Biochemist: The target is a PDZ domain-containing protein from Deuterostomia: MDSFKVVLEGPAPWGFRLQGGKDFNVPLSISRLTPGGKAAQAGVSVGDWVLSIDGENAGGLTHIEAQNKIRACGERLSLGLSRAQPPQSKPQKLH

The starting binder is a 116-residue nanobody: QVQLQESGGGLVQPGGSLRLSCAASGDIRKFNFLGWYRQSPGKQRELVATINSDGGTNHVYSVKGRFTISRENAKNAWYLQMNSLKPEDTGVYYCHALSKSNKVSWGQGTQVTVSS

This is the structural model for those sequences.
């Protein structure tokens, strides 16, 4: 329920930077967005966890492995994301 | 989906200690990351500490030396030992797990209040 997918049309640059990964002992996440860039316009937020890259599981990748998968994308990049901060527009979660 | 339940929160004076526990309804060896987050009033939920499947840990700078995350695979649980508590540690603490199959699980939260 908390995950969502964005598709960015190529070519790079995609407009975000990564942080984390298995080698840093924290989940892979978005650390920075280029203002007005492709990721920002697609609704990506700083702090979003990156769960998949082009449909492939990214949850256990090292930082470099994730960068390499993103670099290999040419015409479009699909990201599966999950937001660590719940949306503020609704009450606490329903049962 | 795995259910997570926190326990161990409460009211404590500055300098005190608490130990938080997160119990999972399933095998925690199937997670890439287990963690603790906290949310203070009016602030965003922030990472406190993580432990990965290999036992590697990460603690945010503000808690290093005071908090220790640990895991106990046989009990499907992980813990946050919180020592030398400060008023700024006050908040709701959530346990968190990211499975190898990309499932995100959160606990319901436990209140920690550090106050005279």
């Amino acid at each position: 329920m908390d995950s969502f997918k964005v598709v960015l049309e190529g070519p790079a640059p995609w407009g975000f930077r990564l942080q984390g990964g298995k080698d840093f002992n924290v989940p892979l996440s978005i650390s920075r967005l280029t203002p007005g860039g492709k990721a920002a316009q697609a609704g990506v937020s700083v702090g979003d966890w990156v769960l998949s890259i082009d449909g492939e599981n990214a949850g256990g990748l090292t930082h470099i492995e994730a960068q390499n998968k993103i670099r290999a994308c040419g015409e479009r990049l699909s990201l599966g994301l999950s937001r660590a901060q719940p949306p503020q527009s609704k009450p606490q979660k329903l049962h | 989906q795995v259910q997570l339940q926190e326990s161990g929160g409460g009211l404590v004076q500055p300098g005190g200690s608490l130990r938080l526990s997160c119990a999972a309804s399933g095998d925690i060896r199937k997670f890439n990351f287990l963690g603790w987050y906290r949310q203070s009033p009016g602030k965003q939920r922030e990472l406190v500490a993580t432990i990965n499947s290999d036992g590697g840990t990460n603690h945010v700078y503000s808690v290093k030396g005071r908090f220790t995350i640990s895991r106990e695979n046989a009990k499907n649980a992980w813990y946050l030992q919180m020592n030398s508590l400060k008023p700024e540690d006050t908040g709701v603490y959530y346990c968190h797990a990211l499975s190898k199959s990309n499932k995100v699980s959160w606990g319901q939260g436990t209140q920690v209040t550090v106050s005279s």

Numbering runs sequentially along each chain, with no antibody scheme. Where does the nanobody sit?

Structural biologist: All the structures and binding outcomes here are computed, not measured, and may be mistaken. CDR1 and CDR2 meet a target loop containing Asn25, Val26 and Pro27. CDR3 and the framework cover the target's strand residues Trp49 and Leu51, with further contacts at its Asn57, Gly59, Ala84 and Pro86. We compare each mutant with the parent sequence, meaning the best design so far.

Biochemist: Take Asp54→Trp/Ser101→Leu. Asp54 in CDR2 grazes target Lys22, and Ser101 in CDR3 grazes target Asn57. True or false: this makes a weaker binder.

Structural biologist: True, it is predicted to be weaker. The mutant has no reliable placement on the target. Large hydrophobic groups may suit these polar neighbours poorly, but either mutation could be responsible.

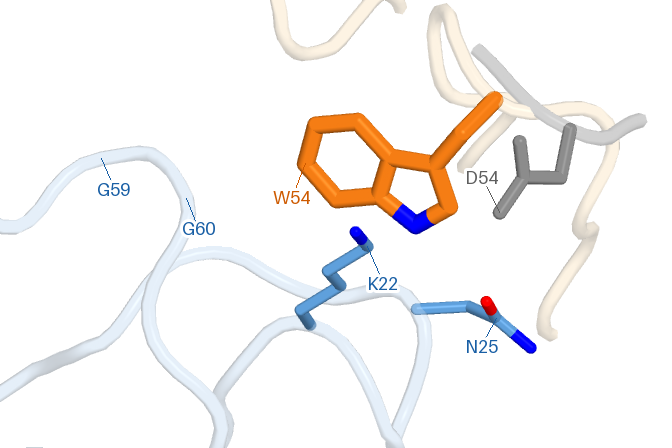
Asp54→Trp near target Lys22 and Asn25, with the old side chain gray, the new one orange and target residues blue. Throughout, dashed lines are the polar contacts of just the one model drawn; the text follows the consensus of the predictions, so the two can differ.

Biochemist: Phe33 in CDR1 rests against target Asn25, Val26 and Pro27. Asn58 in CDR2 touches the first two and hydrogen-bonds to the backbone of target Phe24. Is Phe33→Ile/Asn58→Ser better, worse or equivalent?

Structural biologist: Much worse, by prediction, with no dependable binding mode. Both side chains get smaller, so the binder may lose its fit around that loop from two sides.

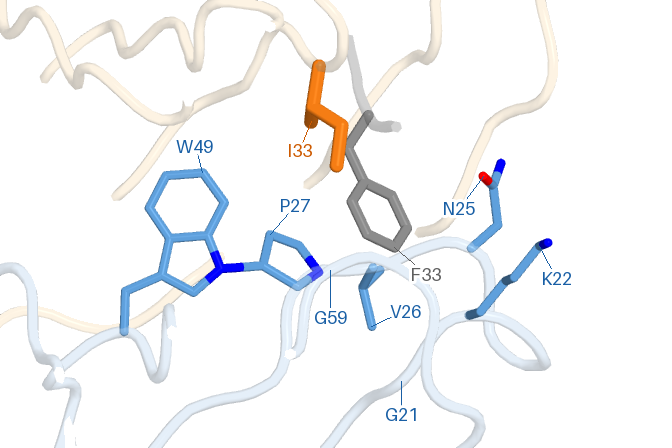
Phe33→Ile beside target Asn25, Val26 and Pro27.

Biochemist: Thr50 in CDR2 bonds to the backbone of target Asn25 and touches Val26. Asn102 in CDR3 lies against target Leu51, hydrogen-bonding to its backbone and to target Asn57. What do you expect from Thr50→Gln/Asn102→Tyr?

Structural biologist: Probably greatly diminished binding. The complex becomes too uncertain to read. Backbone hydrogen bonds need the right reach, and longer side chains may overshoot.

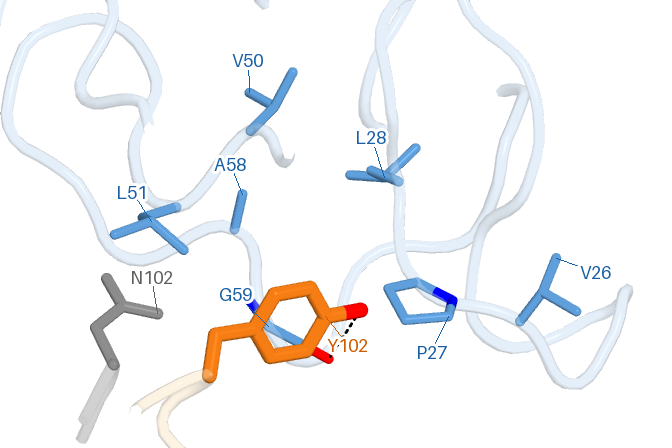
Asn102→Tyr near target Leu51, Ala58 and Gly59.

Biochemist: Is Asn58→Ile/Lys100→Asp likely to hurt? Asn58 has that bond to target Phe24, and the backbone of Lys100 in CDR3 bonds to target Asn57.

Structural biologist: Yes, it likely hurts badly, and no clear pose emerges. Isoleucine branches close to the backbone and may fit awkwardly, while aspartate reverses a charge. I can't separate the effects.

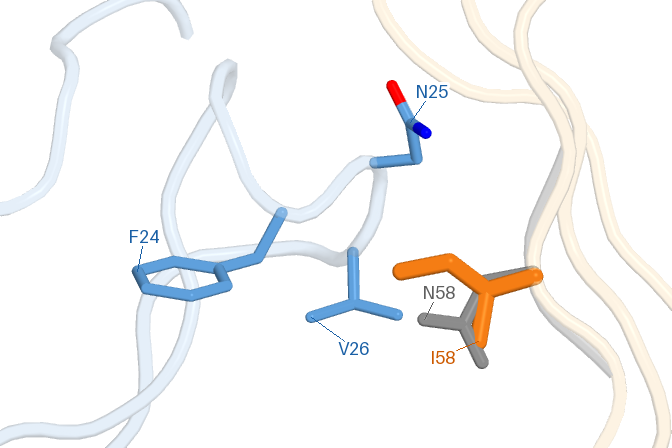
Asn58→Ile, overlaid on the parent's pose, by target Phe24, Asn25 and Val26.

Biochemist: Asn32 in CDR1 hydrogen-bonds to the backbone of target Gly59, and Asn52 in CDR2 to target Asn25. True or false: Asn32→Tyr/Asn52→Gln weakens binding.

Structural biologist: False, predicted binding is stronger, and this becomes the parent sequence. Tyr32 lies over target Gly59 and Gly60. Gln52 keeps the Asn25 bond, leans on target Lys22 and Asn25, and bonds to the Lys22 backbone. Glycines leave a flat surface for a ring, and glutamine reaches one carbon farther. Together these plausibly outweigh the lost bonds, including one from binder Asn102 to target Asn57.

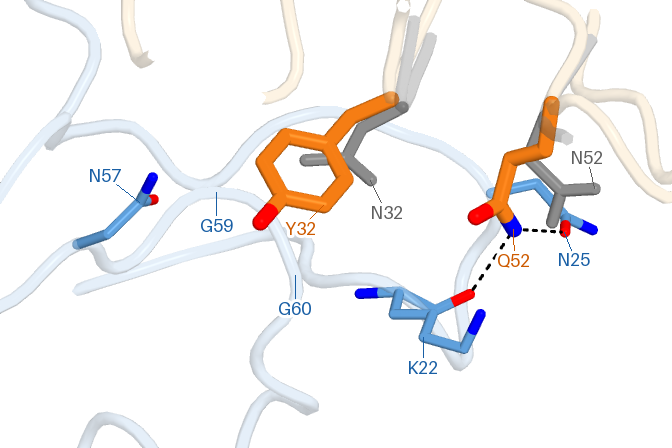
Asn32→Tyr/Asn52→Gln with target Lys22, Asn25, Gly59 and Gly60.

Biochemist: Asp54 now has no steady contact, while Asn58 still meets target Phe24, Asn25 and Val26. How do you rate Asp54→Glu/Asn58→Trp?

Structural biologist: A better binder in the prediction, so both carry forward. Glu54 forms a salt bridge with target Lys22, presumably thanks to its extra length. Trp58 gives up the Phe24 bond and rests against target Asn25, and framework Trp106 gains contact with target Gln85. Either mutation could supply the gain.

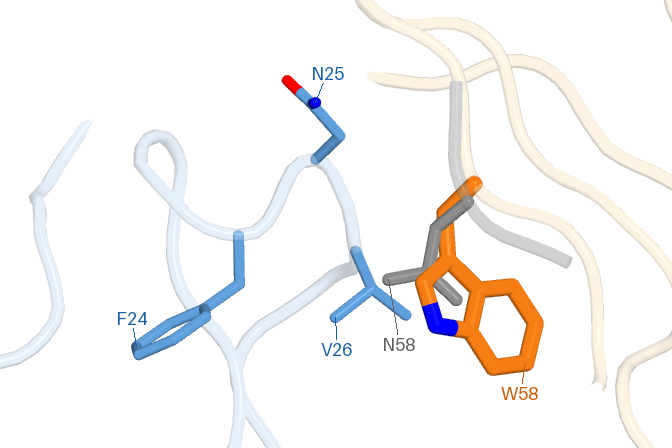
Asn58→Trp alongside target Phe24, Asn25 and Val26.

Biochemist: What is the expected outcome of Trp58→His/Asn102→Trp? Trp58 covers target Asn25, while Asn102 touches target Leu51 and Asn57 and bonds to the Leu51 backbone.

Structural biologist: Probably far weaker binding. His58 touches target Asn25 and Val26, Trp102 touches target Leu51 and Ser52, and framework Arg45 gains a bond to the backbone of target Gln85. But the Leu51 hydrogen bond is gone and the ring at 58 is smaller, which may cost more than the new contacts return.

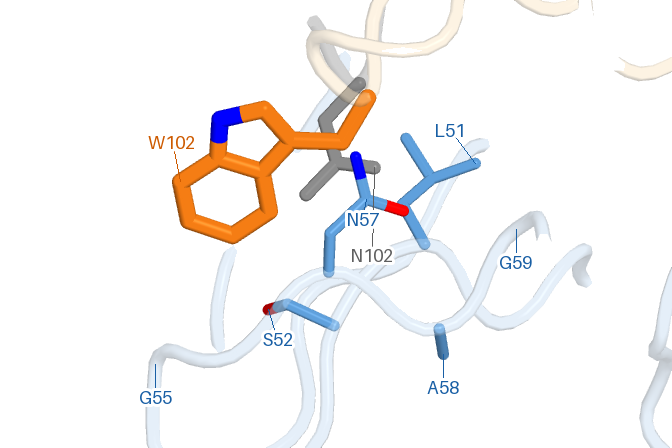
Asn102→Trp near target Leu51, Ser52 and Asn57.

Biochemist: Thr57 in CDR2 and Lys100 both hydrogen-bond through their backbones, to target Asn25 and Asn57 respectively. Would Thr57→Ser/Lys100→Glu harm the interaction?

Structural biologist: Yes, the predicted loss is large. The binder shifts, Ser57 only brushes target Asn25, and binder Asn102 loses its packing against target Asn57, although Glu100 keeps its backbone bond. Threonine's methyl may help hold the local shape. Both mutants with an acid at 100 fare badly, though neither isolates it.

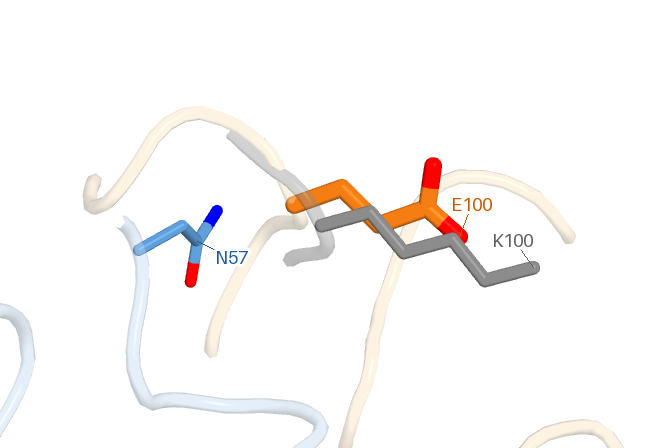
Lys100→Glu next to target Asn57.

Biochemist: Phe33 still sits against target Asn25, Val26 and Pro27, and Ser101 just brushes target Asn57. True or false: Phe33→Asp/Ser101→Gly weakens binding.

Structural biologist: True, it is predicted to be far weaker, without a trustworthy pose. Burying a charge against valine and proline should be costly, and glycine may loosen CDR3.

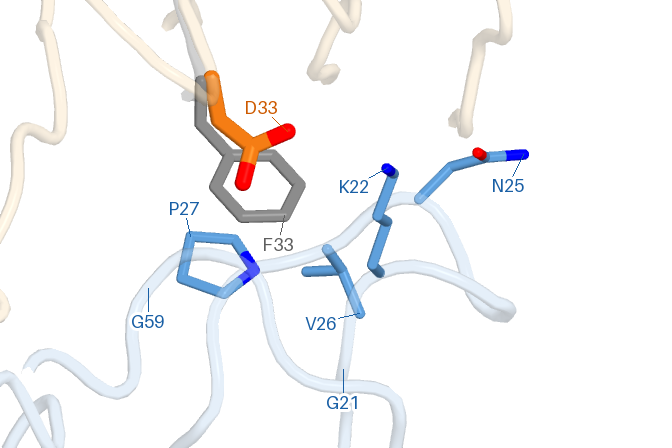
Phe33→Asp, overlaid on the parent's pose, facing target Asn25, Val26 and Pro27.

Biochemist: Tyr32 contacts target Asn57, Gly59 and Gly60, and Gln52 both touches and bonds to target Asn25. Better, worse or equivalent for Tyr32→His/Gln52→Asn?

Structural biologist: Considerably worse, as modelled. His32 keeps the glycines but misses target Asn57, and Asn52 keeps only the hydrogen bond. Shorter side chains seem to cover too little, consistent with the earlier gain from enlarging this pair.

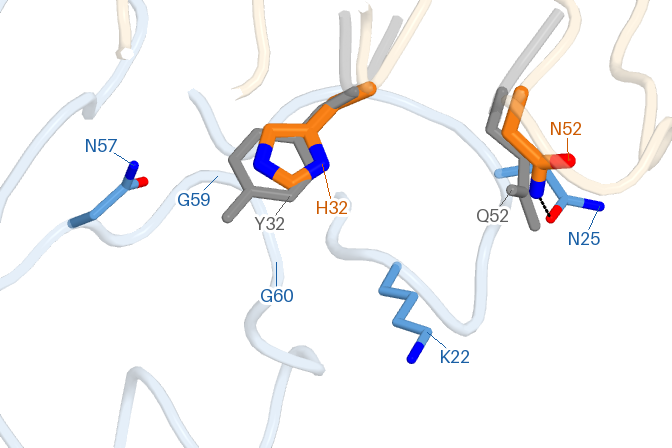
Tyr32→His/Gln52→Asn with target Asn25, Asn57, Gly59 and Gly60.

Biochemist: What should come of Tyr32→Leu/Phe33→Ile? Those rings cover the target's Asn57, Gly59 and Gly60, and its Asn25 to Pro27 stretch, respectively.

Structural biologist: Probably a steep drop in binding, with no settled placement. Both replacements are hydrophobic, so I suspect shape matters: compact, branched side chains may not span these surfaces.

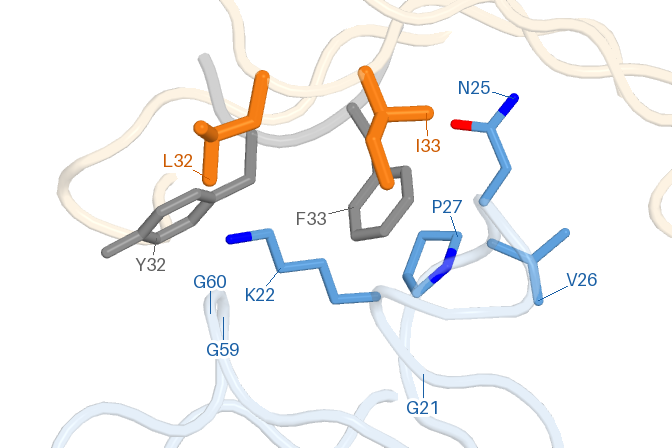
Tyr32→Leu/Phe33→Ile near target Val26, Pro27, Gly59 and Gly60.

Biochemist: Is Phe33→Ile/Leu98→Tyr likely to hurt? Phe33 has the same loop contacts, and Leu98 in CDR3 touches target Leu51 in this parent.

Structural biologist: Yes, probably severely, and the pose is again unresolved. Tyrosine may crowd Leu98's space, but every mutant containing Ile33 fares badly, so that mutation alone might suffice.

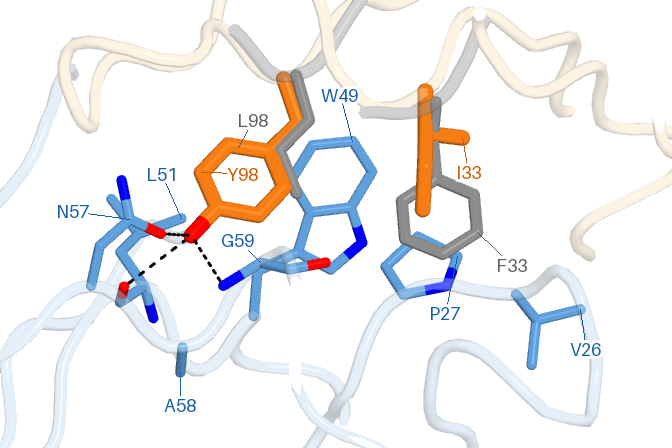
Phe33→Ile/Leu98→Tyr near target Val26, Pro27, Trp49 and Leu51.

Biochemist: With Trp58 against target Asn25 and Leu98 against target Leu51, true or false: Trp58→Leu/Leu98→Phe gives a weaker binder.

Structural biologist: True, much weaker by prediction. No convincing complex forms in the model. Leucine loses the broad face at 58, and a ring at 98 may again be too bulky.

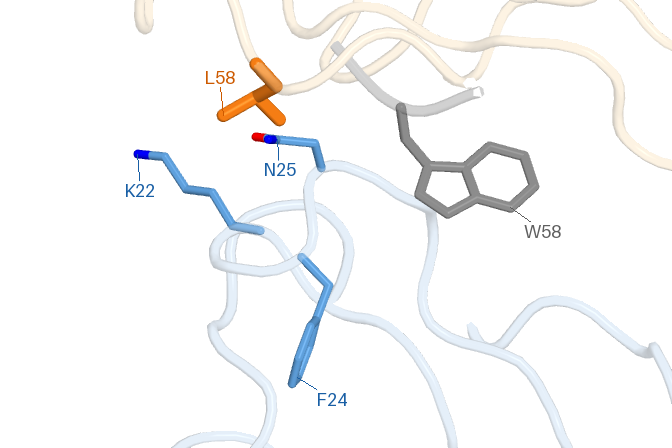
Trp58→Leu, overlaid on the parent's pose, near target Lys22, Phe24 and Asn25.

Biochemist: How do you rate Phe33→Met/Leu34→Ser? Phe33 meets target Asn25, Val26 and Pro27, while its CDR1 neighbour Leu34 has no steady contact.

Structural biologist: A better binder, as computed, and our new parent sequence. Met33 keeps all three contacts, and Ser34 makes no lasting ones. Binder Leu98 reaches target Pro27, and framework Tyr37 trades target Trp49 for Pro86 and a bond to the Ala84 backbone. Binder Tyr32 loses target Gly60, and Asn102 its packing against target Leu51. Flexible, unbranched methionine may let the interface resettle, though Ser34 could act indirectly.

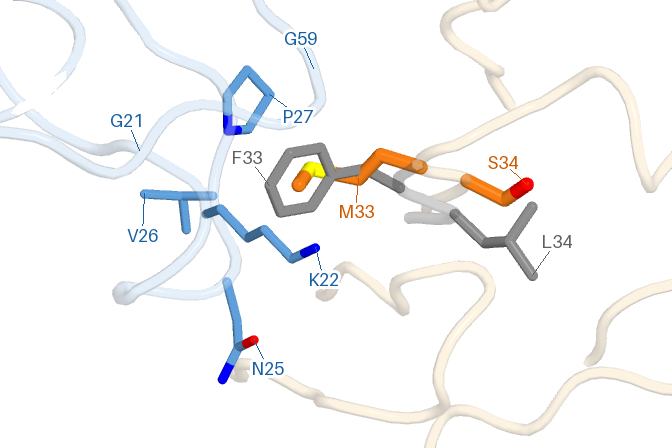
Phe33→Met against target Asn25, Val26 and Pro27.

Biochemist: Lys30 in CDR1 has no steady contact, and Lys103 in CDR3 only skims target Leu51. What do you expect from Lys30→Asn/Lys103→Tyr?

Structural biologist: Probably improved binding, so both are kept. Asn30 still has no steady partner and Tyr103 still just skims target Leu51, so the contacts don't explain the gain.

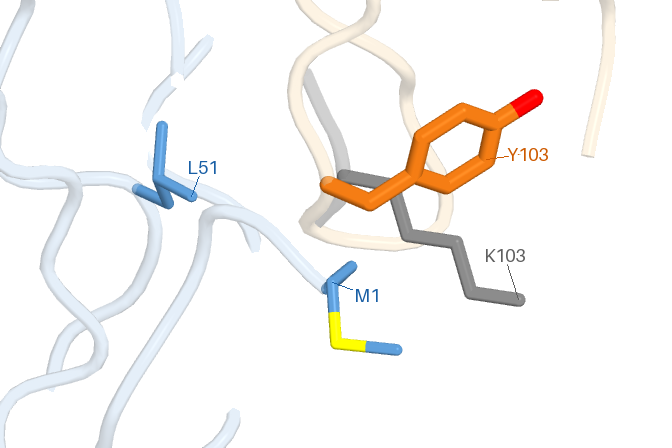
Lys103→Tyr with target Met1 and Leu51.

Biochemist: Would Thr50→Pro/Tyr103→Phe damage the interaction? Thr50 bonds to the backbone of target Asn25, and Tyr103 has that glancing contact with target Leu51.

Structural biologist: Yes, it likely does great damage, leaving the pose undetermined. Proline removes the bonding hydroxyl and may distort the binder's backbone. That makes it the likelier cause, though Phe103 isn't cleared.

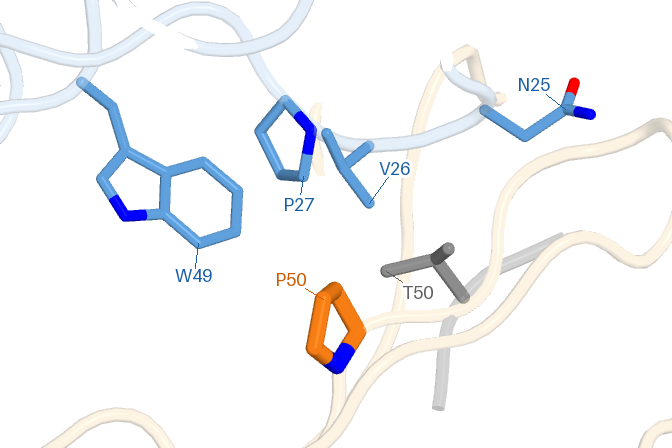
Thr50→Pro beside target Asn25, Val26, Pro27 and Trp49.

Biochemist: Met33 touches target Asn25, Val26 and Pro27, and Trp58 the first two. True or false: Met33→Phe/Trp58→Asn, restoring both starting residues, weakens binding.

Structural biologist: True, predicted binding falls sharply. Those contacts persist, Asn58 regains its bond to target Phe24, and binder Tyr32 and Asn102 recover target Gly60 and Leu51. However, binder Leu98 loses target Pro27 and Trp49, and Ser99 loses its backbone bond to target Asn57. Met33 and Trp58 may help seat CDR3, though their shares are unknown.

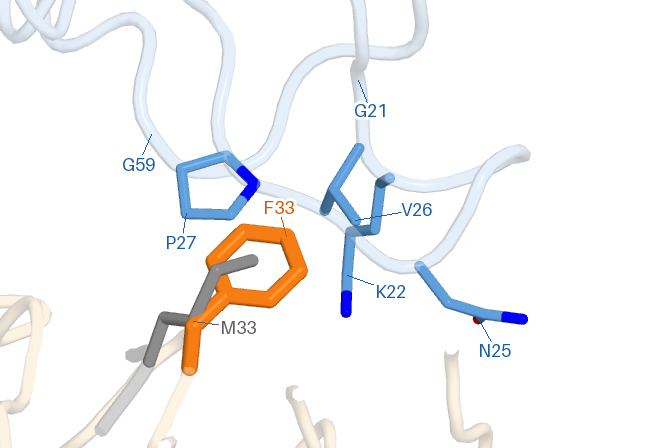
Met33→Phe at target Asn25, Val26 and Pro27.

Biochemist: Which design comes out best overall?

Structural biologist: The one carrying Lys30→Asn/Asn32→Tyr/Phe33→Met/Leu34→Ser/Asn52→Gln/Asp54→Glu/Asn58→Trp/Lys103→Tyr. It is predicted to bind far better than the start, with a confidently modelled interface: QVQLQESGGGLVQPGGSLRLSCAASGDIRNFYMSGWYRQSPGKQRELVATIQSEGGTWHVYSVKGRFTISRENAKNAWYLQMNSLKPEDTGVYYCHALSKSNYVSWGQGTQVTVSS

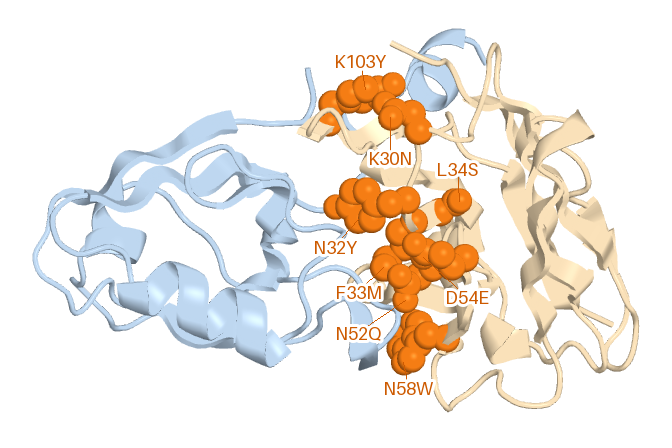
The final complex, with the target pale blue, the binder pale orange and side chains that differ from the start as orange spheres.

Biochemist: So what does this target want from a binder?

Structural biologist: The predictions favor a close wrap around the target's loop from Lys22 to Pro27. Binder Thr50, Gln52 and Thr57 supply hydrogen bonds to target Asn25, Met33 gives flexible hydrophobic contact, Trp58 a broad ring, and Glu54 an acid long enough to reach target Lys22.

They also favor nonpolar cover for target Trp49 and Leu51, from binder Leu98 and Val104, with His96 and Trp106 joining at Trp49. Trp106 extends along target Ala84 to Pro87. Around target Asn57 and Gly59, the preference is for a large ring at binder position 32, a small amide at 102 and a backbone bond from Ser99. Ser34, Asn30 and Tyr103 accompany gains without a clear contact role.

They disfavor isoleucine or aspartate at binder position 33, smaller replacements for Tyr32, Gln52 or Trp58, glutamine or proline at 50, rings at 98 or 102, and acids at 100. All of these come from paired mutations, so each individual preference remains an inference.